User: How can an antibody grip a surface that mixes exposed hydrophobic side chains, glycine-rich stretches and scattered charges? The target is a cold-shock domain protein from Rubrivirga.

Target: MIKGTITQFDARRGTGFVRHHRGDHGIPFSLRHAADHDLAHGDAVEFTVRGGKAGVAAHGVRRVRATS

Starting antibody Fv: VH: QVQLVQSGAEVKKPGSSVKVSCKASGGSLRFSNISWVRQAPGQGLEWMGWILPVNGETNYAQKFQGRVIITADESSNTAYMELNSLKSEDTAVYYCAKQNKLDPSPRSPGSGYVLEIWGQGTMVTVSS VL: DIVLTQTPLSLPVSLGDQASISCRSSQSLVDSDGDNLLHWYLQKPGQSPKLLIYKASNRFSGVPDRFSGSGSGTDFTLKISRVEAEDLGVYFCSQNYEDSPVTFGAGTKLELK

Here is the predicted structure of the unmutated complex.
């Protein structure tokens, strides 16, 4: 799992971007492939990255939770 | 800004293999598709395949499936393309190109990926 | 594979002329968000390709405003309002539509008469 932050989010479309702090761009994601559905701009998240011919995408996006 | 520097020109015999390197500076290749594109003398551009360095995922054009191997080494920030069973028609300039996301928008997040940064090219000549 | 057909393949011009280059796709390049996934490159002699226009009509950073792109779906056009010497070379259209392999047009050579 890769860690990053939601940097942009369109709640109406359920789409946005996540970014690793050392990455050079935001990676697109959709709530349709996310693990959490209550995501928002600024959330700390973890995800996987998939390749595609049109570009890369983040899958399994979920909020990073503190362990107790 | 990211720059891509490729290994030097090579002269190869038919039936041999070539491995071209593509080293990035000024940024990481980790989260971007890195494509290889070739151009035979006086001809157009032909996409060979891409790699996603973060997980090693590859996709090859059908024409090259079985002959091309694209790899990446995150620690050296370098991608590689190996072409096996060389023939005279493989004589070409081989480019690596890094995909970048332009004009990101959360409303259309899957668009704007383009091959923006290109290496200088590596001439591979296949002759007996 | 998506075939991109460029016309003309050779375009002789005089400096100061307007130039127009066509790219036709074998299928629509409009994605689910309404963006046209068609891009234009210039390759000058002895150089690697350089991005000019992305998503049909957007000029890349540093590209002069005499370059413009237009079109949608299957038919796309690159125009140069007043050709300058540095504009000579080969122009390629390219597509990266969704799950299709990346393809390029055969190129249009812009050259002096």
């Amino acid at each position: 799992m890769i860690k990053g932050t939601i940097t942009q989010f369109d709640a109406r479309r359920g789409t946005g971007f996540v970014r690793h702090h050392r990455g050079d761009h935001g990676i697109p994601f959709s709530l349709r492939h996310a693990a959490d559905h209550d995501l928002a701009h600024g959330d700390a998240v973890e995800f996987t990255v998939r390749g595609g011919k049109a570009g890369v995408a983040a899958h399994g996006v979920r909020r990073v939770r503190a362990t107790s | 800004q990211v720059q891509l520097v490729q290994s030097g020109a090579e002269v190869k015999k038919p039936g041999s293999s070539v491995k071209v390197s593509c080293k990035a500076s000024g940024g990481s290749l980790r989260f971007s598709n890195i494509s290889w594109v070739r151009q035979a003398p006086g001809q157009g551009l032909e996409w060979m395949g891409w790699i996603l360095p973060v997980n090693g995922e590859t996709n090859y054009a059908q024409k090259f499936q079985g002959r091309v191997i694209i790899t990446a080494d995150e620690s050296s920030n370098t991608a590689y393309m190996e072409l096996n069973s060389l023939k005279s028609e493989d004589t070409a300039v081989y480019y690596c190109a890094k995909q970048n996301k332009l004009d990101p928008s959360p409303r259309s997040p899957g668009s704007g990926y383009v091959l923006e940064i290109w290496g200088q090219g590596t001439m591979v000549t296949v002759s007996s | 594979d998506i075939v991109l057909t460029q016309t003309p393949l050779s375009l002789p011009v005089s400096l100061g002329d307007q130039a127009s280059i066509s790219c036709r796709s074998s299928q629509s390049l409009v994605d689910s968000d309404g963006d046209n996934l068609l891009h234009w490159y210039l390759q000058k002699p002895g150089q690697s390709p350089k991005l000019l226009i992305y998503k049909a009509s957007n000029r890349f950073s540093g590209v002069p405003d005499r370059f413009s792109g237009s079109g949608s779906g299957t038919d796309f056009t690159l125009k140069i309002s007043r050709v300058e010497a540095e504009d000579l070379g080969v122009y390629f259209c390219s597509q990266n539509y969704e799950d299709s392999p990346v393809t390029f047009g055969a190129g249009t050579k812009l050259e002096l008469k």

Advisor: It has to cover the nonpolar patches while leaving charges and backbone groups with partners or water. All structures and binding changes here are computed predictions, with nothing measured at the bench. Numbering is sequential along each chain, and each round is compared with the parent, the best design so far.

User: What does heavy-chain N33T+L52Y do?

Advisor: It scores far below the parent. Leu52 in CDR-H2 lies against target Val49, Arg50 and Val56, while Asn33 in CDR-H1 grazes nearby glycines. The mutant has no reliable pose. Tyrosine may be too bulky, but neither mutation is tested alone.

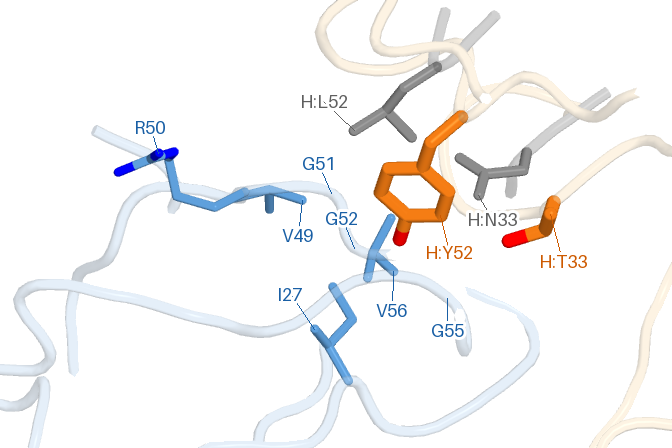
Heavy-chain N33T+L52Y near target Val49, Arg50 and Val56, with old side chains gray, new ones orange and target residues blue. Dashes in these pictures mark polar contacts in a single prediction; the text goes by what most predictions agree on, which may be fewer bonds.

User: And light-chain S100N, in CDR-L3?

Advisor: It scores level with the parent, which stays. Serine has no lasting contact and asparagine only brushes target Lys53, while light-chain Glu98 loses its backbone hydrogen bond to target Ala54.

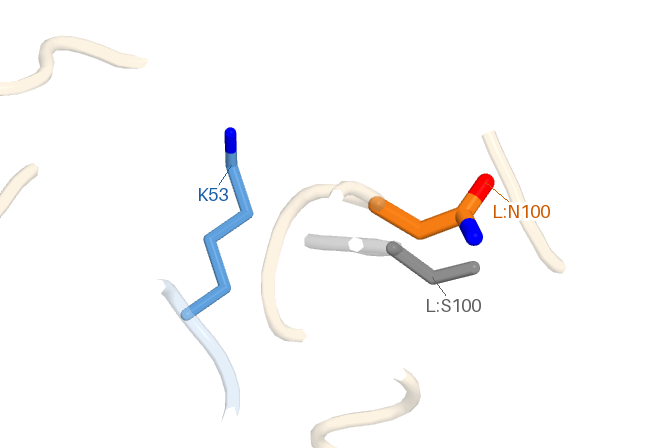
Light-chain S100N beside target Lys53.

User: What about heavy-chain K101N, in CDR-H3?

Advisor: This scores above the parent and is carried forward. Lysine rests on target Phe17, whereas asparagine meets target Pro28 in a shifted pose. Heavy-chain Lys98 and Pro104 gain hydrogen bonds to target His25 and Arg13, respectively. Shedding a positive charge may suit this arginine-rich target.

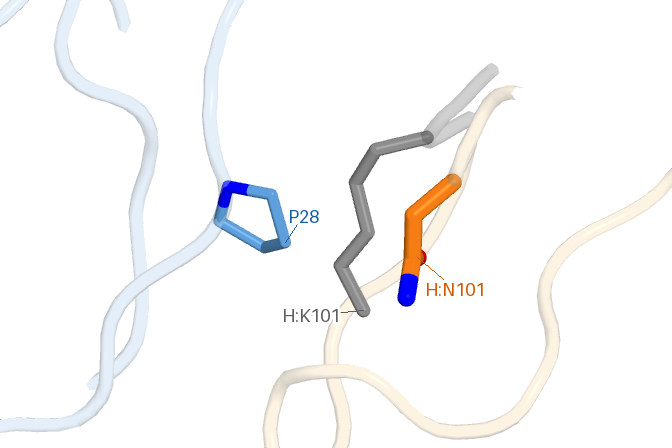
Heavy-chain K101N by target Pro28, with the old binder overlaid on the new pose.

User: How does heavy-chain P106E fare?

Advisor: It scores far below the parent. This CDR-H3 proline contacts target Arg13 and Thr15, and its backbone bonds to target Ser30. Glutamate lies on target Phe17 instead, and the pose moves. Proline's rigid ring probably helps shape the loop.

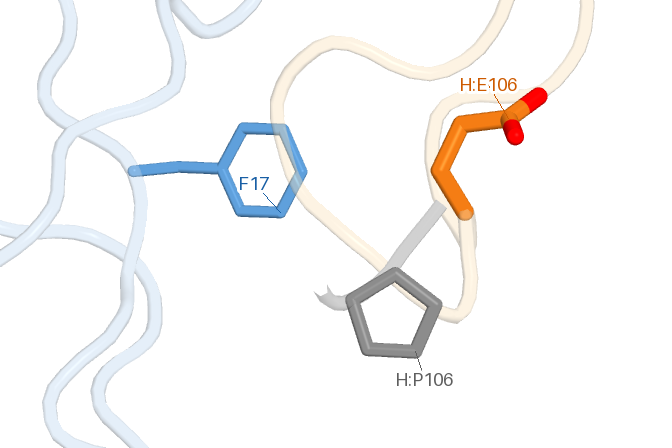
Heavy-chain P106E by target Phe17, with the old binder overlaid on the new pose.

User: And heavy-chain G26L, in CDR-H1?

Advisor: The two designs score about the same, so the parent stays. Glycine only skims target Gly23, and leucine finds no steady partner.

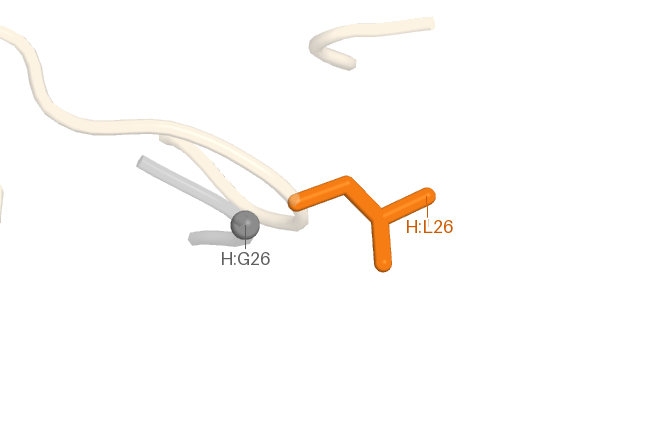
Heavy-chain G26L, with no target residue close enough to draw.

User: What happens with light-chain K55Y, in CDR-L2?

Advisor: The mutant scores far below the parent. Lysine sits near the like charge of target Arg13, so replacing it might seem helpful. Yet tyrosine makes no lasting contact, the pose shifts, and the hydrogen bonds gained with K101N disappear. The local contacts do not explain so large a drop.

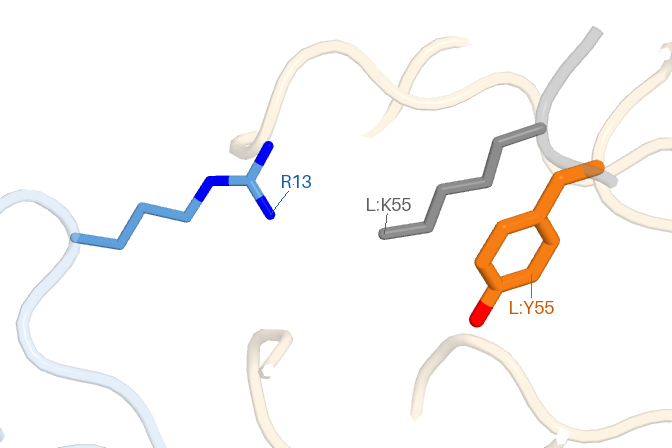
Light-chain K55Y near target Arg13.

User: What about heavy-chain P109N?

Advisor: It scores below the parent. This CDR-H3 proline nestles against target Pro28, Phe29, Ser30, His33 and Ala57, while asparagine merely grazes His33. A flexible polar residue seems a poor substitute for that compact nonpolar ring.

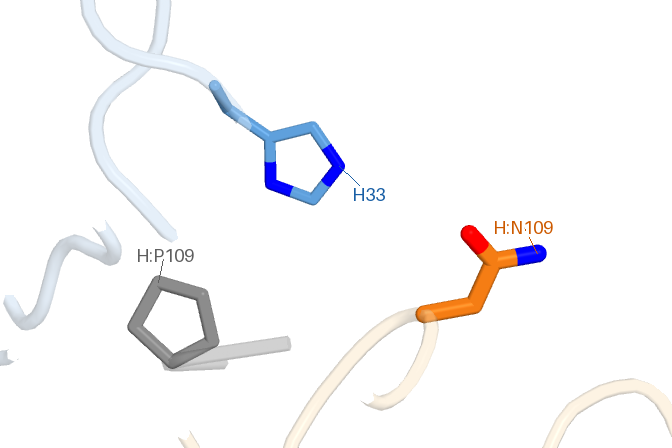
Heavy-chain P109N by target His33, with the old binder overlaid on the new pose.

User: And heavy-chain N33L+S105D together?

Advisor: The pair scores above the parent and replaces it. Leu33 settles on target Gly55, which asparagine only brushes. In CDR-H3, Ser105 skims target Arg13, Thr15 and Ser30, and Asp105 skims Phe17. The pose shifts, restoring contacts from heavy-chain Trp50 and Leu52 to target Gly51 and Val49. Better nonpolar packing may contribute, but neither mutation can be credited alone.

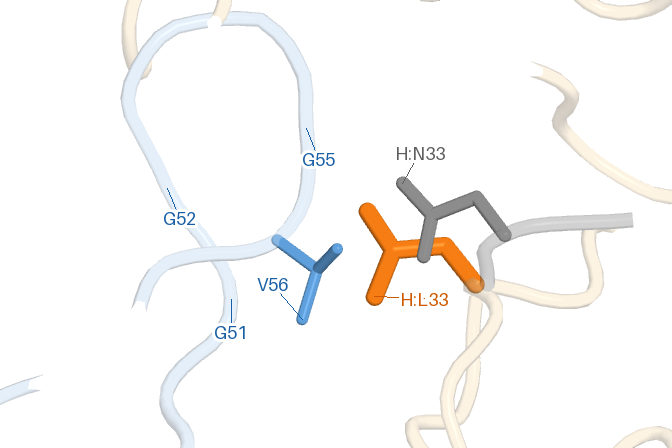
Heavy-chain N33L near target Gly51, Gly52, Gly55 and Val56.

User: What does heavy-chain R107D do?

Advisor: This charge reversal in CDR-H3 scores far below the parent. Arginine lies along target Asp10 and Arg13, but aspartate holds neither. The pose moves, and heavy-chain Pro106 and Pro109 lose their contacts with target Thr15. Aspartate is probably too short, and Asp10 may repel it.

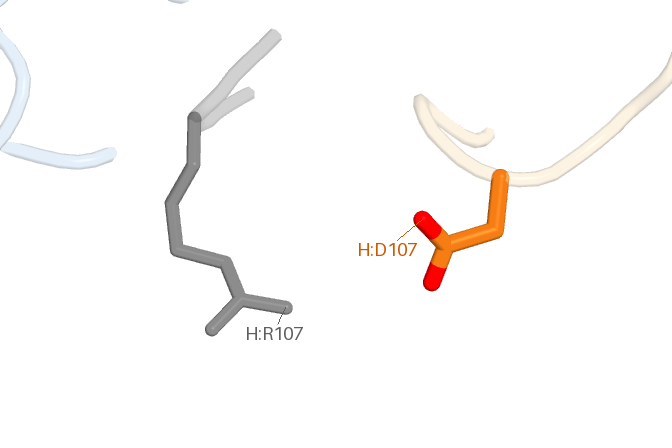
Heavy-chain R107D, with the old binder overlaid on the new pose and no target residue close enough to draw.

User: And heavy-chain P106K?

Advisor: It scores far below the parent. In the current pose, proline sits on target Gln8 and Phe17, with a backbone hydrogen bond to Thr15. Lysine keeps none of this, and heavy-chain Arg107 leaves target Asp10. Either charge appears unwelcome here.

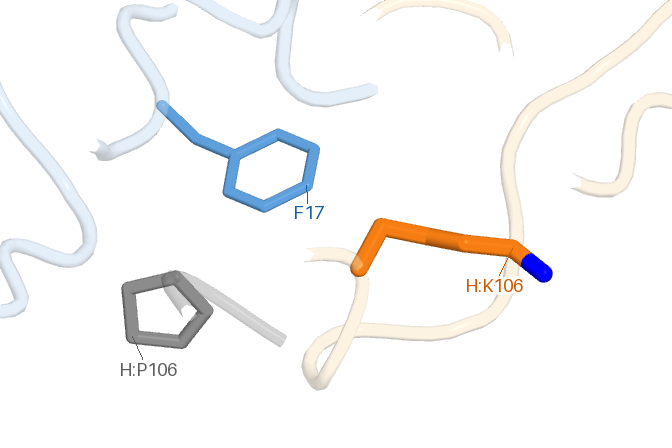
Heavy-chain P106K near target Phe17, with the old binder overlaid on the new pose.

User: What about heavy-chain Y113F, in CDR-H3?

Advisor: Removing the hydroxyl gives a design that scores below the parent. Tyrosine spans target Pro28, Ala54, Gly55 and Val56, but phenylalanine keeps only Ala54 and Gly55. The hydroxyl, which bonds to the target's Val56 backbone in the starting design, may help seat the ring.

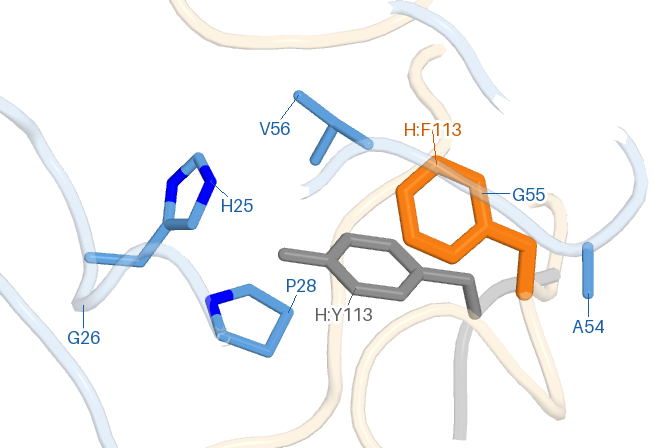
Heavy-chain Y113F among target Pro28, Ala54, Gly55 and Val56.

User: How does heavy-chain S28L fare, in CDR-H1?

Advisor: It scores below the parent. Serine just reaches target Asp24, while leucine leans on target Arg22. Heavy-chain Lys98 gains a salt bridge to Asp24, but heavy-chain Leu52 loses target Val56. These mixed changes give no clear explanation.

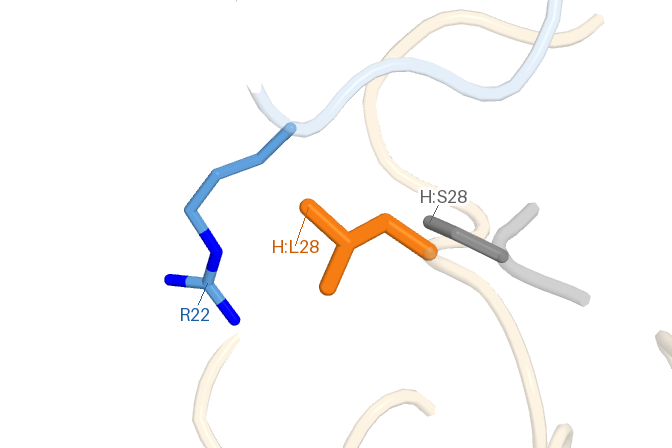
Heavy-chain S28L beside target Arg22.

User: And heavy-chain E57F, in CDR-H2?

Advisor: That scores far below the parent. Glutamate accepts a hydrogen bond from the backbone of target Gly51, and with phenylalanine no dependable pose emerges. The exposed backbone likely needs a polar partner, which this ring cannot supply.

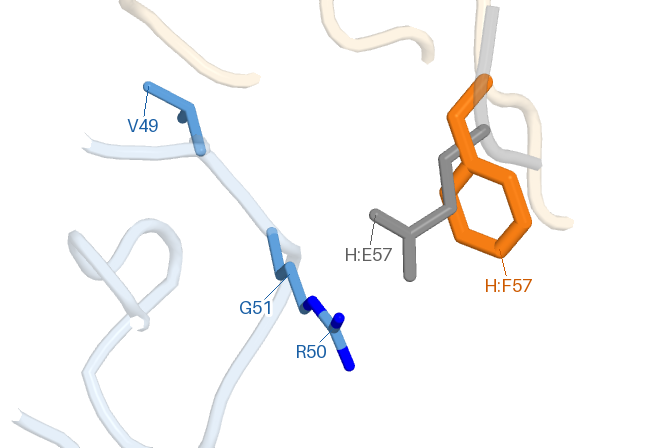
Heavy-chain E57F near target Val49, Arg50 and Gly51.

User: What happens with heavy-chain P106L?

Advisor: It scores below the parent, though less severely than the charged replacements. Leucine keeps proline's contacts and adds target Phe9, Asp10 and Gly16, but heavy-chain Arg107 loses Asp10. Proline's control of loop shape seems to matter more than extra contact.

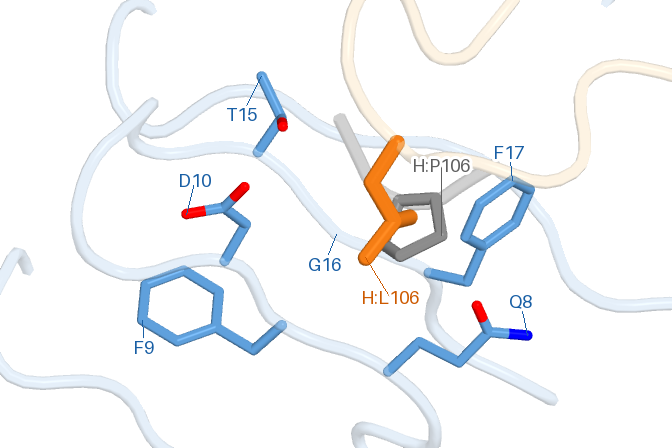
Heavy-chain P106L among target Gln8, Phe9, Asp10, Thr15, Gly16 and Phe17.

User: What about heavy-chain Y113F + light-chain E98Q?

Advisor: Together they score below the parent, as Y113F does alone. Phenylalanine gives up tyrosine's broad contact and only skims target Lys53, Ala54 and Gly55. In CDR-L3, glutamate grazes target Lys53 and Ala54, and glutamine just Lys53. E98Q offers no rescue, and its own effect is unresolved.

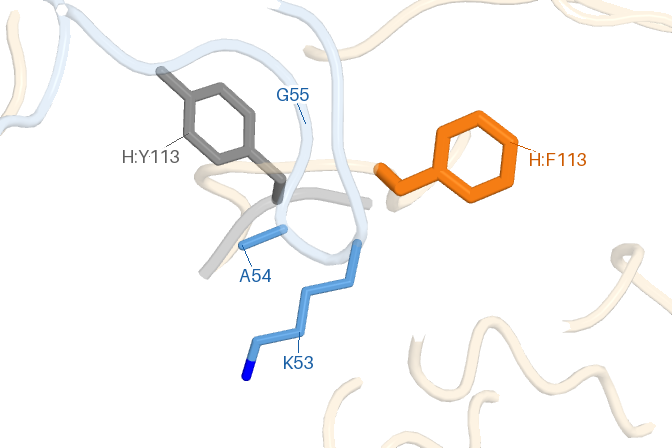
Heavy-chain Y113F near target Lys53, Ala54 and Gly55, with the old binder overlaid on the new pose.

User: And heavy-chain F31L, in CDR-H1?

Advisor: It scores on a par with the parent, which stays. Phenylalanine covers target Ile2, His20, Gly23, Ile27 and Val49, with a backbone bond to His25. Leucine retains only Ile27 and Val49, suggesting that these may be the essential part.

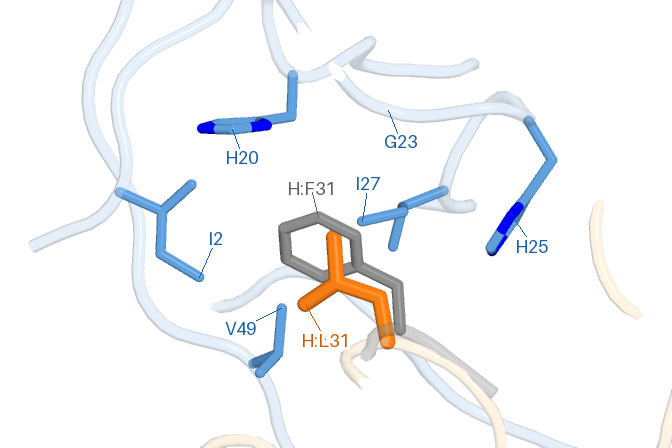
Heavy-chain F31L among target Ile2, His20, Ile27 and Val49.

User: What does heavy-chain N100E do, in CDR-H3?

Advisor: It scores above the parent and is kept. Neither residue makes steady contact with the target, though heavy-chain Tyr113 regains its hydrogen bond to the target's Val56 backbone while heavy-chain Phe31 loses its own to target His25. The benefit is presumably indirect, through loop shape or overall charge.

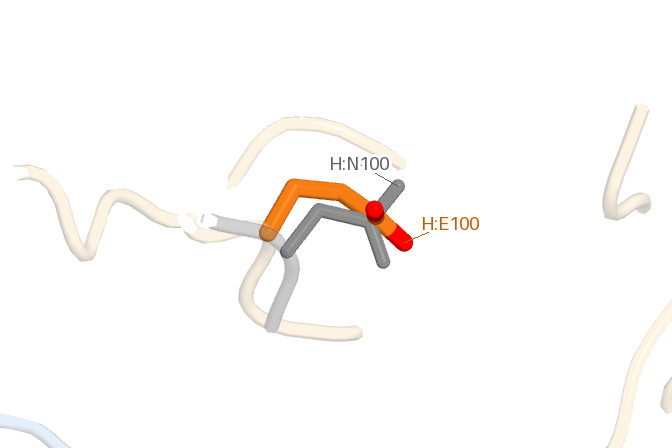
Heavy-chain N100E, with no target residue close enough to draw.

User: Which design is best overall?

Advisor: The one carrying heavy-chain N33L+N100E+K101N+S105D. It scores far above the starting antibody, with a confidently predicted interface.

Final sequence: VH: QVQLVQSGAEVKKPGSSVKVSCKASGGSLRFSLISWVRQAPGQGLEWMGWILPVNGETNYAQKFQGRVIITADESSNTAYMELNSLKSEDTAVYYCAKQENLDPDPRSPGSGYVLEIWGQGTMVTVSS VL: DIVLTQTPLSLPVSLGDQASISCRSSQSLVDSDGDNLLHWYLQKPGQSPKLLIYKASNRFSGVPDRFSGSGSGTDFTLKISRVEAEDLGVYFCSQNYEDSPVTFGAGTKLELK

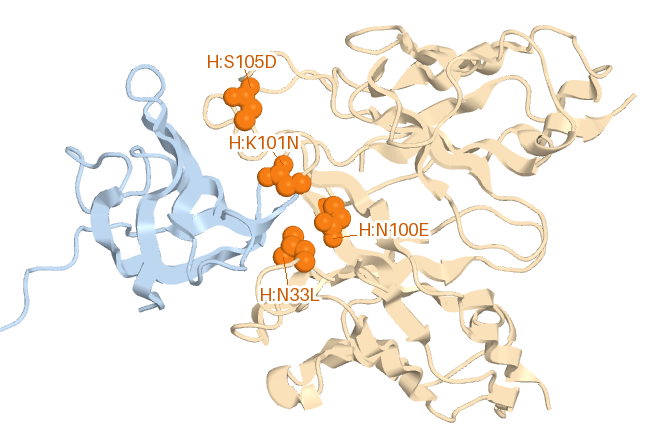
The whole final complex, with the target pale blue, the binder pale orange and side chains that differ from the start as orange spheres.

User: So what does this target want from a binder?

Advisor: The predictions favor a firmly shaped CDR-H3 across target Thr15, Phe17 and Pro28, with prolines at heavy-chain 106 and 109. They also favor heavy-chain Arg107 against target Asp10 and Arg13, and heavy-chain Tyr113, hydroxyl included, at target Val56.

Heavy-chain 31 takes phenylalanine or leucine over target Ile27 and Val49, and heavy-chain Leu33 and Leu52 cover the patch around target Val56. Heavy-chain Glu57 supplies a polar partner for the target's Gly51 backbone and a salt bridge to Arg50, while light-chain Asp33 pairs with target Arg13.

Every retained round makes CDR-H3 more negative, but placement matters. The predictions argue against aspartate at heavy-chain 107, either charge at 106, phenylalanine at 57, leucine at 28 and tyrosine at light-chain 55.